User: How can a nanobody grip a helical surface where charged and polar side chains are interspersed with a few hydrophobic ones? The target is a DUF883 domain-containing protein from Burkholderiales.

Target sequence: MMQANELQQRLDHVESTVHEAAQRCQSAQAVPMDIKNCMQELDQRIGQARNMMQSAQDEQQMRQCVDDLEQLGDRAKDACEHSQGNIDDELKNAIMQAHRELSDLKHQLH

Starting nanobody: EVQLVESGGGLVQPGGSLRLSCAASGFFSPFLSYIGWVRRAPGKGEELVARYDPVDGETSYADSVKGRFTISADISKNTAYLQMNSLRVEDTAVYYCAKYVLGFGPPSDYVDYWGQGTLVTVSS

Folding the sequences together gives this model.
Amino acid sequence: MMQANELQQRLDHVESTVHEAAQRCQSAQAVPMDIKNCMQELDQRIGQARNMMQSAQDEQQMRQCVDDLEQLGDRAKDACEHSQGNIDDELKNAIMQAHRELSDLKHQLH
Amino acid sequence: EVQLVESGGGLVQPGGSLRLSCAASGFFSPFLSYIGWVRRAPGKGEELVARYDPVDGETSYADSVKGRFTISADISKNTAYLQMNSLRVEDTAVYYCAKYVLGFGPPSDYVDYWGQGTLVTVSS
């Protein structure tokens, strides 16, 4: 079982990666709208999750938060793969890394 | 795990009202996903008719039901509701309770958890 401080550190890292990717999505003209929407939602929800997990005492609540974030990351990954060749490699890699880290967190909490 | 069970469907005349319920475990704790009602009608695709955000209580509705349907929730009972007023024949459908994180395209592409559905028939 992952300790709370390790979970917080990993979420902080993912939040930084997602925030940078979301900012690039907003400034890029060629990025499809579904990717822009998904990255904006993911950026918002990671911040909310981090704040909620600072006070969370319920294992089910923590698990559900990570499950929700991973499902958003899955949406972003799928959108990115569908539009391959339409977004730059650095942005694509950041999205894929965020998804991978969220997927790993989900696995460790189950 | 999230489990969703709908109830409240039935036969009603045009202009009538029904209230649907969706009971869920863990459904209304401050989780980062929407609760919605999706309907499927014969010869039509899926339609998300109402959405509730359990984080801040915000709601939104499809244009086809706006002003007639109201989604609400009782966190203490882990239950969401859909109040359907001024029902029309075209509201006839199976109504599903749904949980999802981001809605884009048809609901079957983005809904993560579905209920079994409850049939609403509007007929004179």
């Amino acid at each position: 079982m992952m300790q709370a401080n390790e979970l917080q550190q990993r979420l902080d890292h993912v939040e930084s990666t997602v925030h940078e990717a979301a900012q690039r999505c907003q400034s890029a003209q060629a990025v499809p709208m579904d990717i822009k929407n998904c990255m904006q939602e993911l950026d918002q929800r990671i911040g909310q999750a981090r704040n909620m997990m600072q006070s969370a005492q319920d294992e089910q609540q923590m698990r559900q938060c990570v499950d929700d974030l991973e499902q958003l990351g899955d949406r972003a990954k799928d959108a990115c793969e569908h539009s391959q060749g339409n977004i730059d490699d650095e942005l694509k890699n950041a999205i894929m890394q965020a998804h991978r880290e969220l997927s790993d967190l989900k696995h460790q909490l189950h | 795990e999230v489990q969703l069970v709908e109830s409240g469907g039935g036969l009603v005349q045009p202009g009538g009202s029904l209230r649907l319920s969706c009971a869920a475990s863990g459904f209304f704790s401050p989780f980062l996903s929407y609760i919605g009602w999706v309907r499927r009608a014969p010869g039509k695709g899926e339609e998300l008719v109402a959405r509730y955000d359990p984080v801040d209580g915000e709601t939104s509705y499809a244009d086809s039901v706006k002003g007639r349907f109201t989604i609400s929730a009782d966190i203490s009972k882990n239950t969401a509701y859909l109040q359907m007023n001024s029902l029309r024949v075209e509201d006839t459908a199976v109504y599903y309770c749904a949980k999802y994180v981001l809605g884009f395209g048809p609901p079957s592409d983005y809904v993560d958890y579905w209920g079994q559905g409850t049939l609403v028939t509007v007929s004179s």

Advisor: It has to cover nonpolar surface while giving partners to the polar groups it shields from water. The structures and binding changes discussed here are computed from modelled interfaces, not measured. Numbering is sequential along each chain, with no antibody scheme. Each step is compared with the baseline, the best design so far.

User: What does L32Y+L102V do? The binder's Leu32, in CDR1, rests against target Arg45, Ala49, Met52, Asp68 and Leu69, and its backbone hydrogen-bonds to Asp68. Leu102, in CDR3, meets target Cys38, Glu41 and Leu72.

Advisor: The pair is expected to reduce affinity. No reliable binding arrangement emerges, so the new contacts are unknown. Tyrosine may fit poorly in leucine's space, or valine may have too little reach.

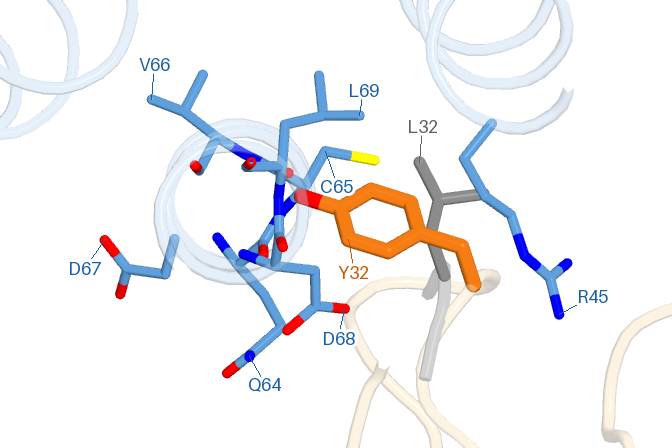
L32Y is overlaid on the earlier pose, with the old side chain gray, the new one orange and target residues, including Arg45, Asp68 and Leu69, blue. The close-ups each come from a single predicted structure, whose polar contacts are dashed; the text counts only contacts that most of the models share.

User: What about S33L+D109E? Binder Ser33 only grazes target Asp68, and binder Asp109 just brushes target Arg75.

Advisor: Affinity is expected to fall, and the variant's placement is uncertain. Such light contacts do little to explain the loss, although either longer side chain could crowd its surroundings.

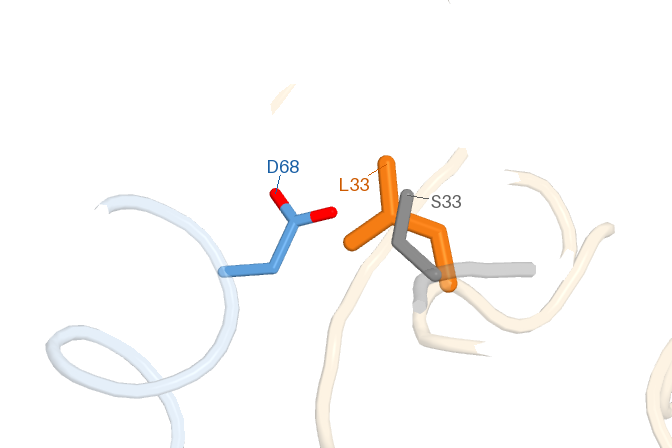
S33L is shown with target Asp68.

User: And Y34Q+V55Y? Binder Tyr34 hydrogen-bonds to target Glu41 and Arg45 and leans on that arginine. Val55, in CDR2, touches target Gln48.

Advisor: These swaps are expected to reduce affinity, and they leave no dependable pose. Glutamine may fail to reproduce the ring's packing and reach, or the added bulk at position 55 may intrude.

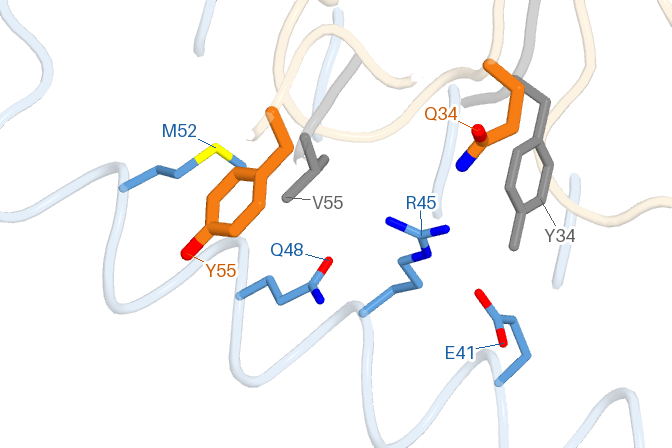
Y34Q+V55Y appears with target Glu41, Arg45, Gln48 and Met52.

User: How does Y110N fare? The binder's Tyr110, in CDR3, makes a backbone hydrogen bond with target Arg75.

Advisor: Lower affinity is expected, with the new contacts unresolved. Asparagine has the same backbone, so that bond alone doesn't explain the result. The ring may help hold the loop in shape.

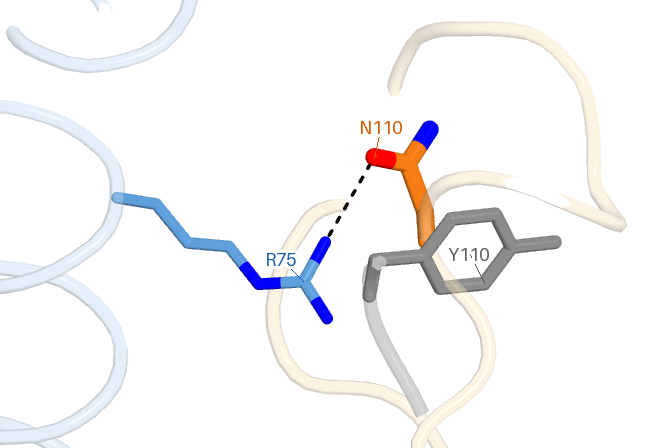
Y110N is drawn with target Arg75.

User: What happens with G26A+L32T? Gly26, in the binder's CDR1, has no lasting target contact, while Leu32 occupies the patch around target Ala49, Met52 and Leu69.

Advisor: This step is expected to reduce affinity, so the starting design remains the baseline. The variant cannot be placed with confidence. Shorter, polar threonine plausibly covers the patch less well, but losing glycine's flexibility could also matter.

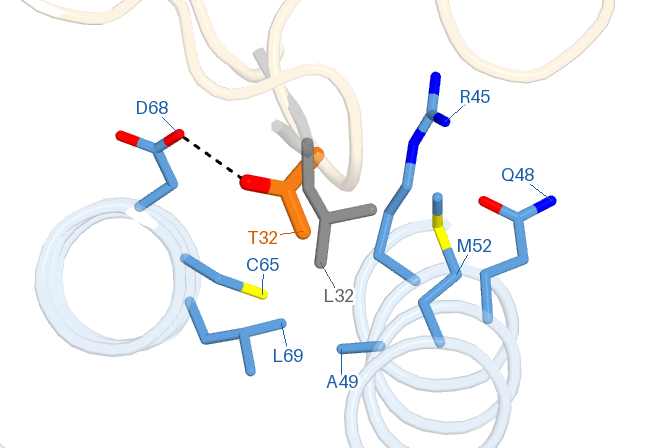
L32T is shown with target residues including Ala49, Met52 and Leu69.

User: What about F31Y+Y113F? Binder Phe31, in CDR1, lies against target Gln64, and Tyr113, in CDR3, skims target Gln71.

Advisor: The pair is expected to enhance affinity, and both swaps enter the baseline. Tyr31 keeps target Gln64 and adds Gln61 and Cys65, while Phe113 still only skims Gln71. Binder Leu102 also gains a backbone hydrogen bond with target Arg75. A ring with a polar tip may suit the glutamine-rich surface, though this step cannot separate the two swaps.

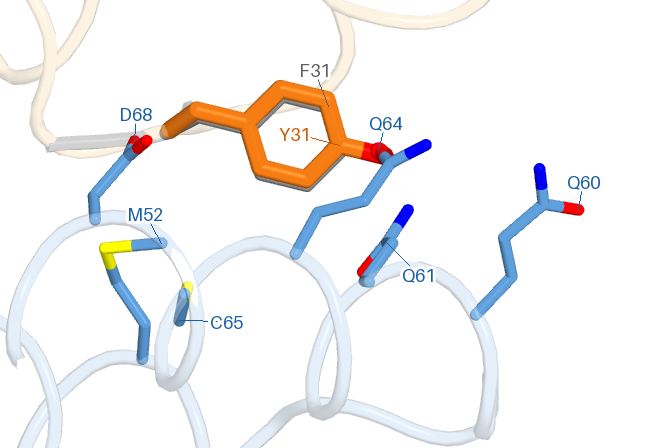
F31Y appears with target residues including Gln61, Gln64 and Cys65.

User: And L32Q+S33V? Binder Leu32 now contacts target Arg45, Cys65, Asp68 and Leu69, with backbone hydrogen bonds to Arg45 and Asp68. Binder Ser33 bonds to Asp68 through both backbone and side chain.

Advisor: A large loss of affinity is expected, and no trustworthy pose results. Glutamine puts an amide where hydrocarbon sits, and valine removes a bonding hydroxyl. Either could be costly.

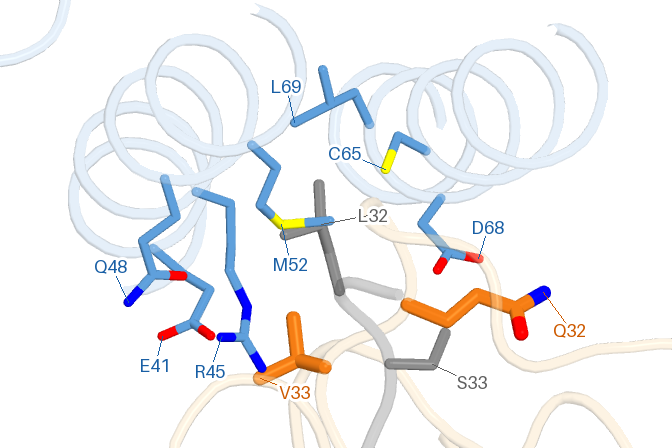
L32Q+S33V is overlaid on the earlier pose, with target residues including Arg45, Cys65, Asp68 and Leu69.

User: What does F113Y do? It restores the hydroxyl to binder Phe113, which hardly reaches target Gln71.

Advisor: Affinity is expected to stay about the same, and the baseline keeps Phe113. Tyr113 makes no consistent target contact. Because this variant differs from the start only by F31Y, that swap probably accounts for the earlier gain.

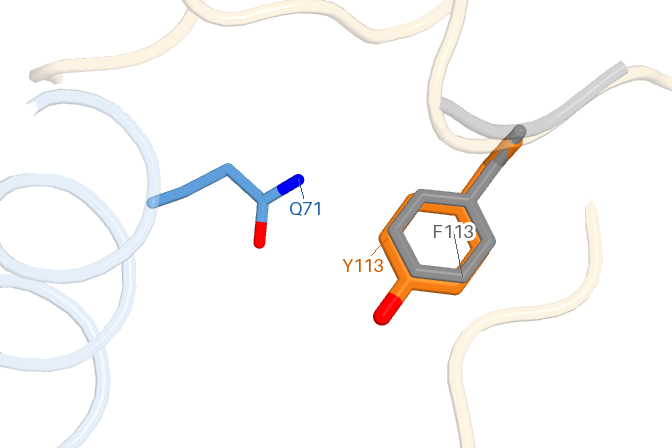
F113Y is drawn with target Gln71.

User: How about P30L? In this baseline, Pro30 of the binder's CDR1 has no stable contact with the target.

Advisor: This swap is expected to enhance affinity and is carried forward. Leu30 settles against target Gln61 and Cys65. Binder Phe27 gains a backbone hydrogen bond with target Gln64, and binder Leu32 adds target Gln48 and Met52, although binder Ser33 loses its backbone bond to Asp68. Leucine probably supplies extra packing surface, and removing proline's constraint may let the loop adjust.

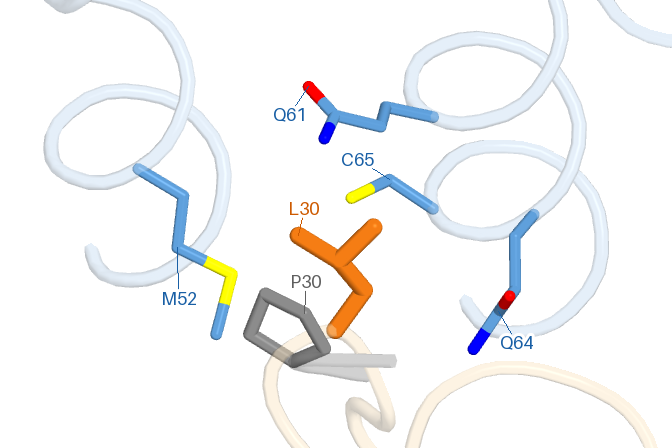
P30L is shown with target Met52, Gln61, Gln64 and Cys65.

User: What follows from S33N+D53L? Binder Ser33 still hydrogen-bonds to target Asp68, and Asp53, in CDR2, forms a salt bridge with target Arg45.

Advisor: Together they are expected to reduce affinity sharply. The binding geometry is unresolved, but leucine cannot make that salt bridge, and asparagine may be too large for serine's place.

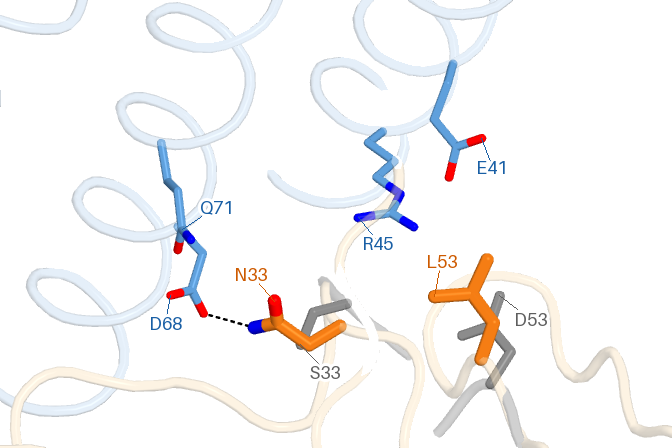
S33N+D53L appears with target Glu41, Arg45, Asp68 and Gln71.

User: And L30M+S33D? Binder Leu30 touches target Gln61 and Cys65, and Ser33 has its bond to target Asp68.

Advisor: Expected affinity drops steeply, with no convincing pose. Repulsion between the new aspartate and target Asp68 is a plausible cause, though methionine's share is unknown.

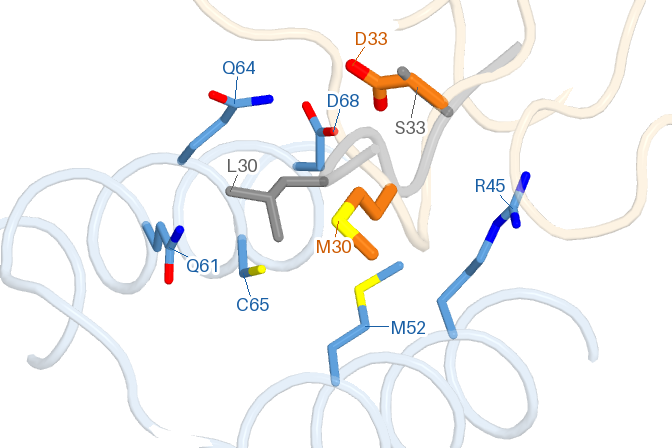
L30M+S33D is overlaid on the earlier pose, with target residues including Gln61, Cys65 and Asp68.

User: What about S33H+L102Y? It replaces the same serine along with binder Leu102, which contacts target Cys38 and Glu41 and makes a backbone bond with Arg75.

Advisor: Here affinity is expected to be far lower. The new contacts cannot be assigned. Both swaps introduce rigid rings, and either might crowd the target's helices.

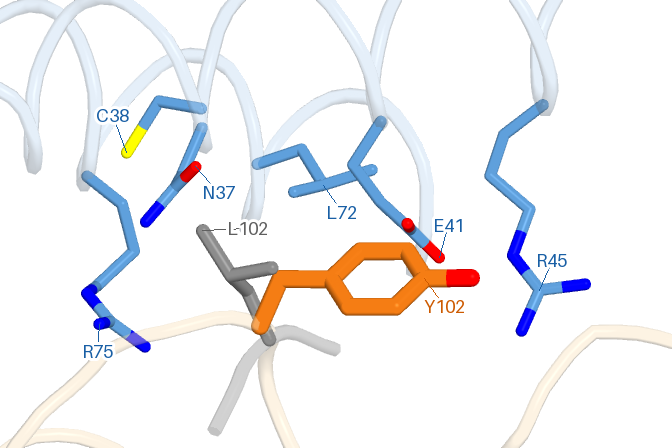
L102Y is overlaid on the earlier pose, with target residues including Cys38, Glu41, Leu72 and Arg75.

User: What does S33P do alone, replacing the binder's hydroxyl partner for target Asp68?

Advisor: It is expected to reduce affinity greatly, and the nanobody finds no reliable placement. Proline removes the hydroxyl and restricts the backbone, so the cost may come from lost bonding, altered loop shape or both.

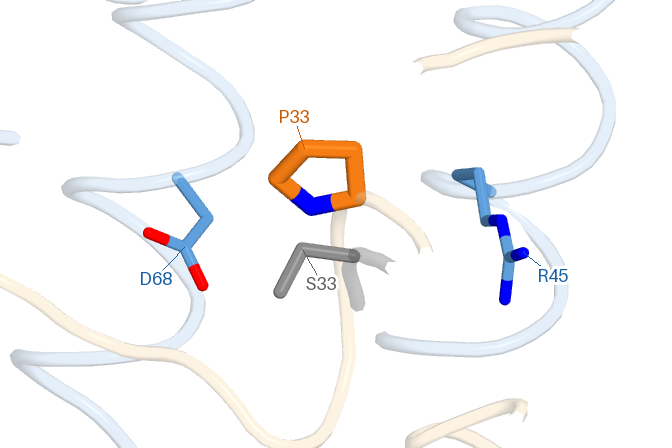
S33P is drawn with target Arg45 and Asp68.

User: How does S33R+D53E fare? Binder Ser33 and Asp53 pair with target Asp68 and Arg45, respectively.

Advisor: Much weaker affinity is expected, without a clear pose. The charges look complementary, but both side chains are longer and may overshoot their partners. Every replacement of Ser33 accompanies a loss, which suggests a preference for a small polar residue, although only proline is tested alone.

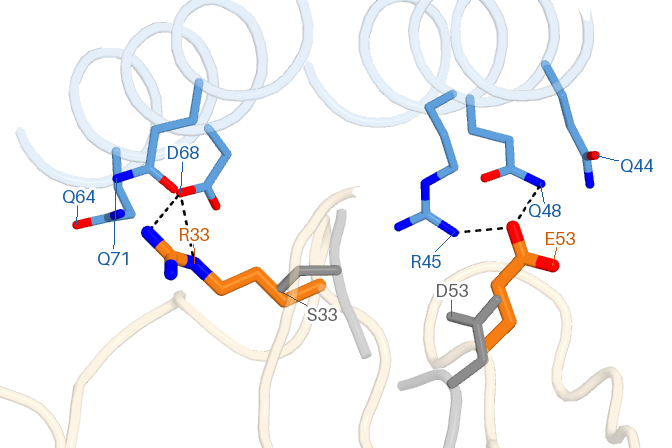
S33R+D53E appears with target residues including Arg45, Gln48 and Asp68.

User: And L30Y, where the binder's leucine lies against target Gln61 and Cys65?

Advisor: The swap is expected to reduce affinity by a wide margin. Tyr30 holds no steady contact, and its neighbours shift. Binder Ser29 picks up target Gln64, while Tyr31 trades Gln64 for target Met52 and Gln61. Binder Phe27 loses its backbone bond to Gln64, and Leu32 loses target Gln48. The ring seems unable to take leucine's place, and the added contacts apparently fail to compensate.

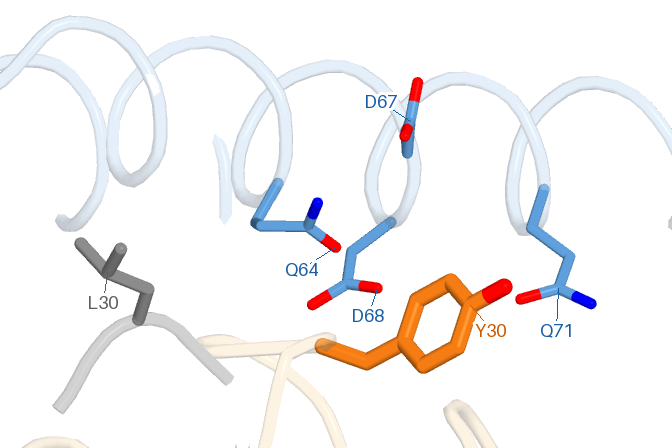
L30Y is shown with the old binder laid onto the new pose, alongside target Gln64, Asp67, Asp68 and Gln71.

User: What about V101N? Val101, in the binder's CDR3, nestles against target Asp68, Gln71 and Leu72.

Advisor: A large reduction in affinity is expected, and the resulting contacts are uncertain. Asparagine is similar in size but polar, so it may give up water without finding good partners beside target Leu72.

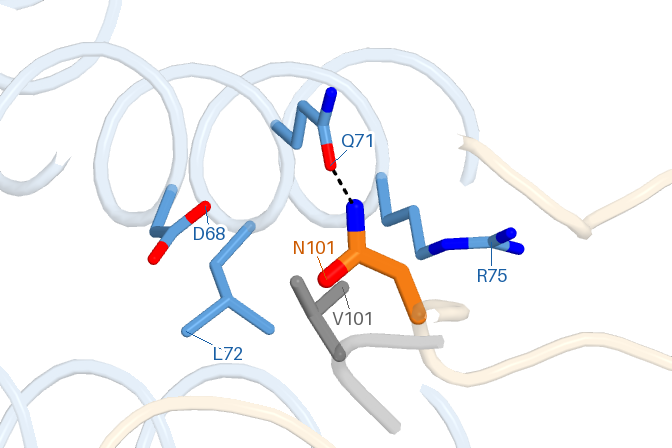
V101N is drawn with target Asp68, Gln71, Leu72 and Arg75.

User: And L32I? Binder Leu32 now touches target Arg45, Gln48, Ala49, Met52, Cys65, Asp68 and Leu69, with backbone bonds to Arg45 and Asp68.

Advisor: This is expected to reduce affinity severely, with no dependable pose. Isoleucine matches leucine in size and hydrophobic character but branches closer to the backbone, which suggests that shape matters here.

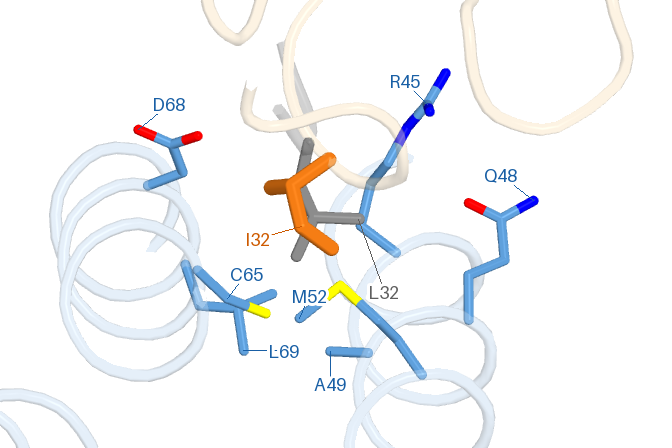
L32I appears with target residues including Arg45, Ala49, Met52 and Leu69.

User: Which design ranks best overall?

Advisor: The one carrying P30L+F31Y+Y113F. It is expected to enhance affinity greatly over the start, though confidence in its predicted interface is only moderate.

Its sequence: EVQLVESGGGLVQPGGSLRLSCAASGFFSLYLSYIGWVRRAPGKGEELVARYDPVDGETSYADSVKGRFTISADISKNTAYLQMNSLRVEDTAVYYCAKYVLGFGPPSDYVDFWGQGTLVTVSS

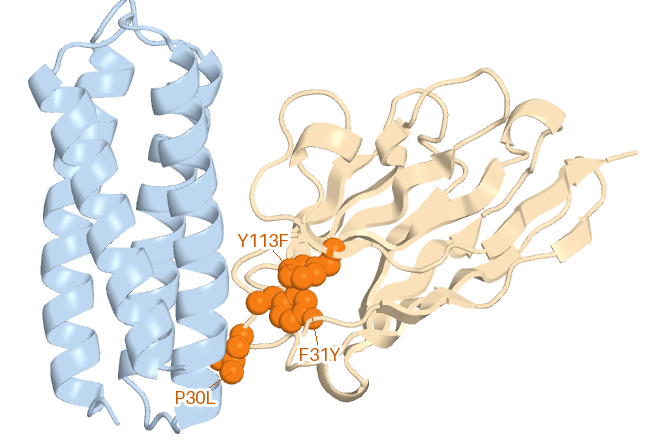
The whole final complex shows the target in pale blue and the binder in pale orange, with side chains that differ from the start as orange spheres.

User: What does this target want from a binder?

Advisor: The predictions favor a closely fitted CDR1. Binder Leu32 sits at its centre, spanning the patch around target Ala49, Met52 and Leu69. Beside it, they favor leucine at 30 against target Gln61 and Cys65, tyrosine at 31 against Gln64, and a small serine at 33 bonding to Asp68. In CDR3, aliphatic Val101 covers target Leu72, and Leu102 covers Cys38.

Polar partners complete the modelled interface: binder Tyr34 with target Glu41, binder Asp53 with target Arg45, and binder Lys99 with target Asp68. Support is thinner for these and for Leu102, since Lys99 is never varied and the others change only in pairs. Binder Tyr110 appears worth keeping, while position 113 accepts phenylalanine or tyrosine.

The clearest swaps to avoid are tyrosine at 30, isoleucine at 32, proline at 33 and asparagine at 101 or 110. The paired steps also caution against bulk or charge at 33. Overall, the predictions favor side chains that match this surface in shape as well as chemistry.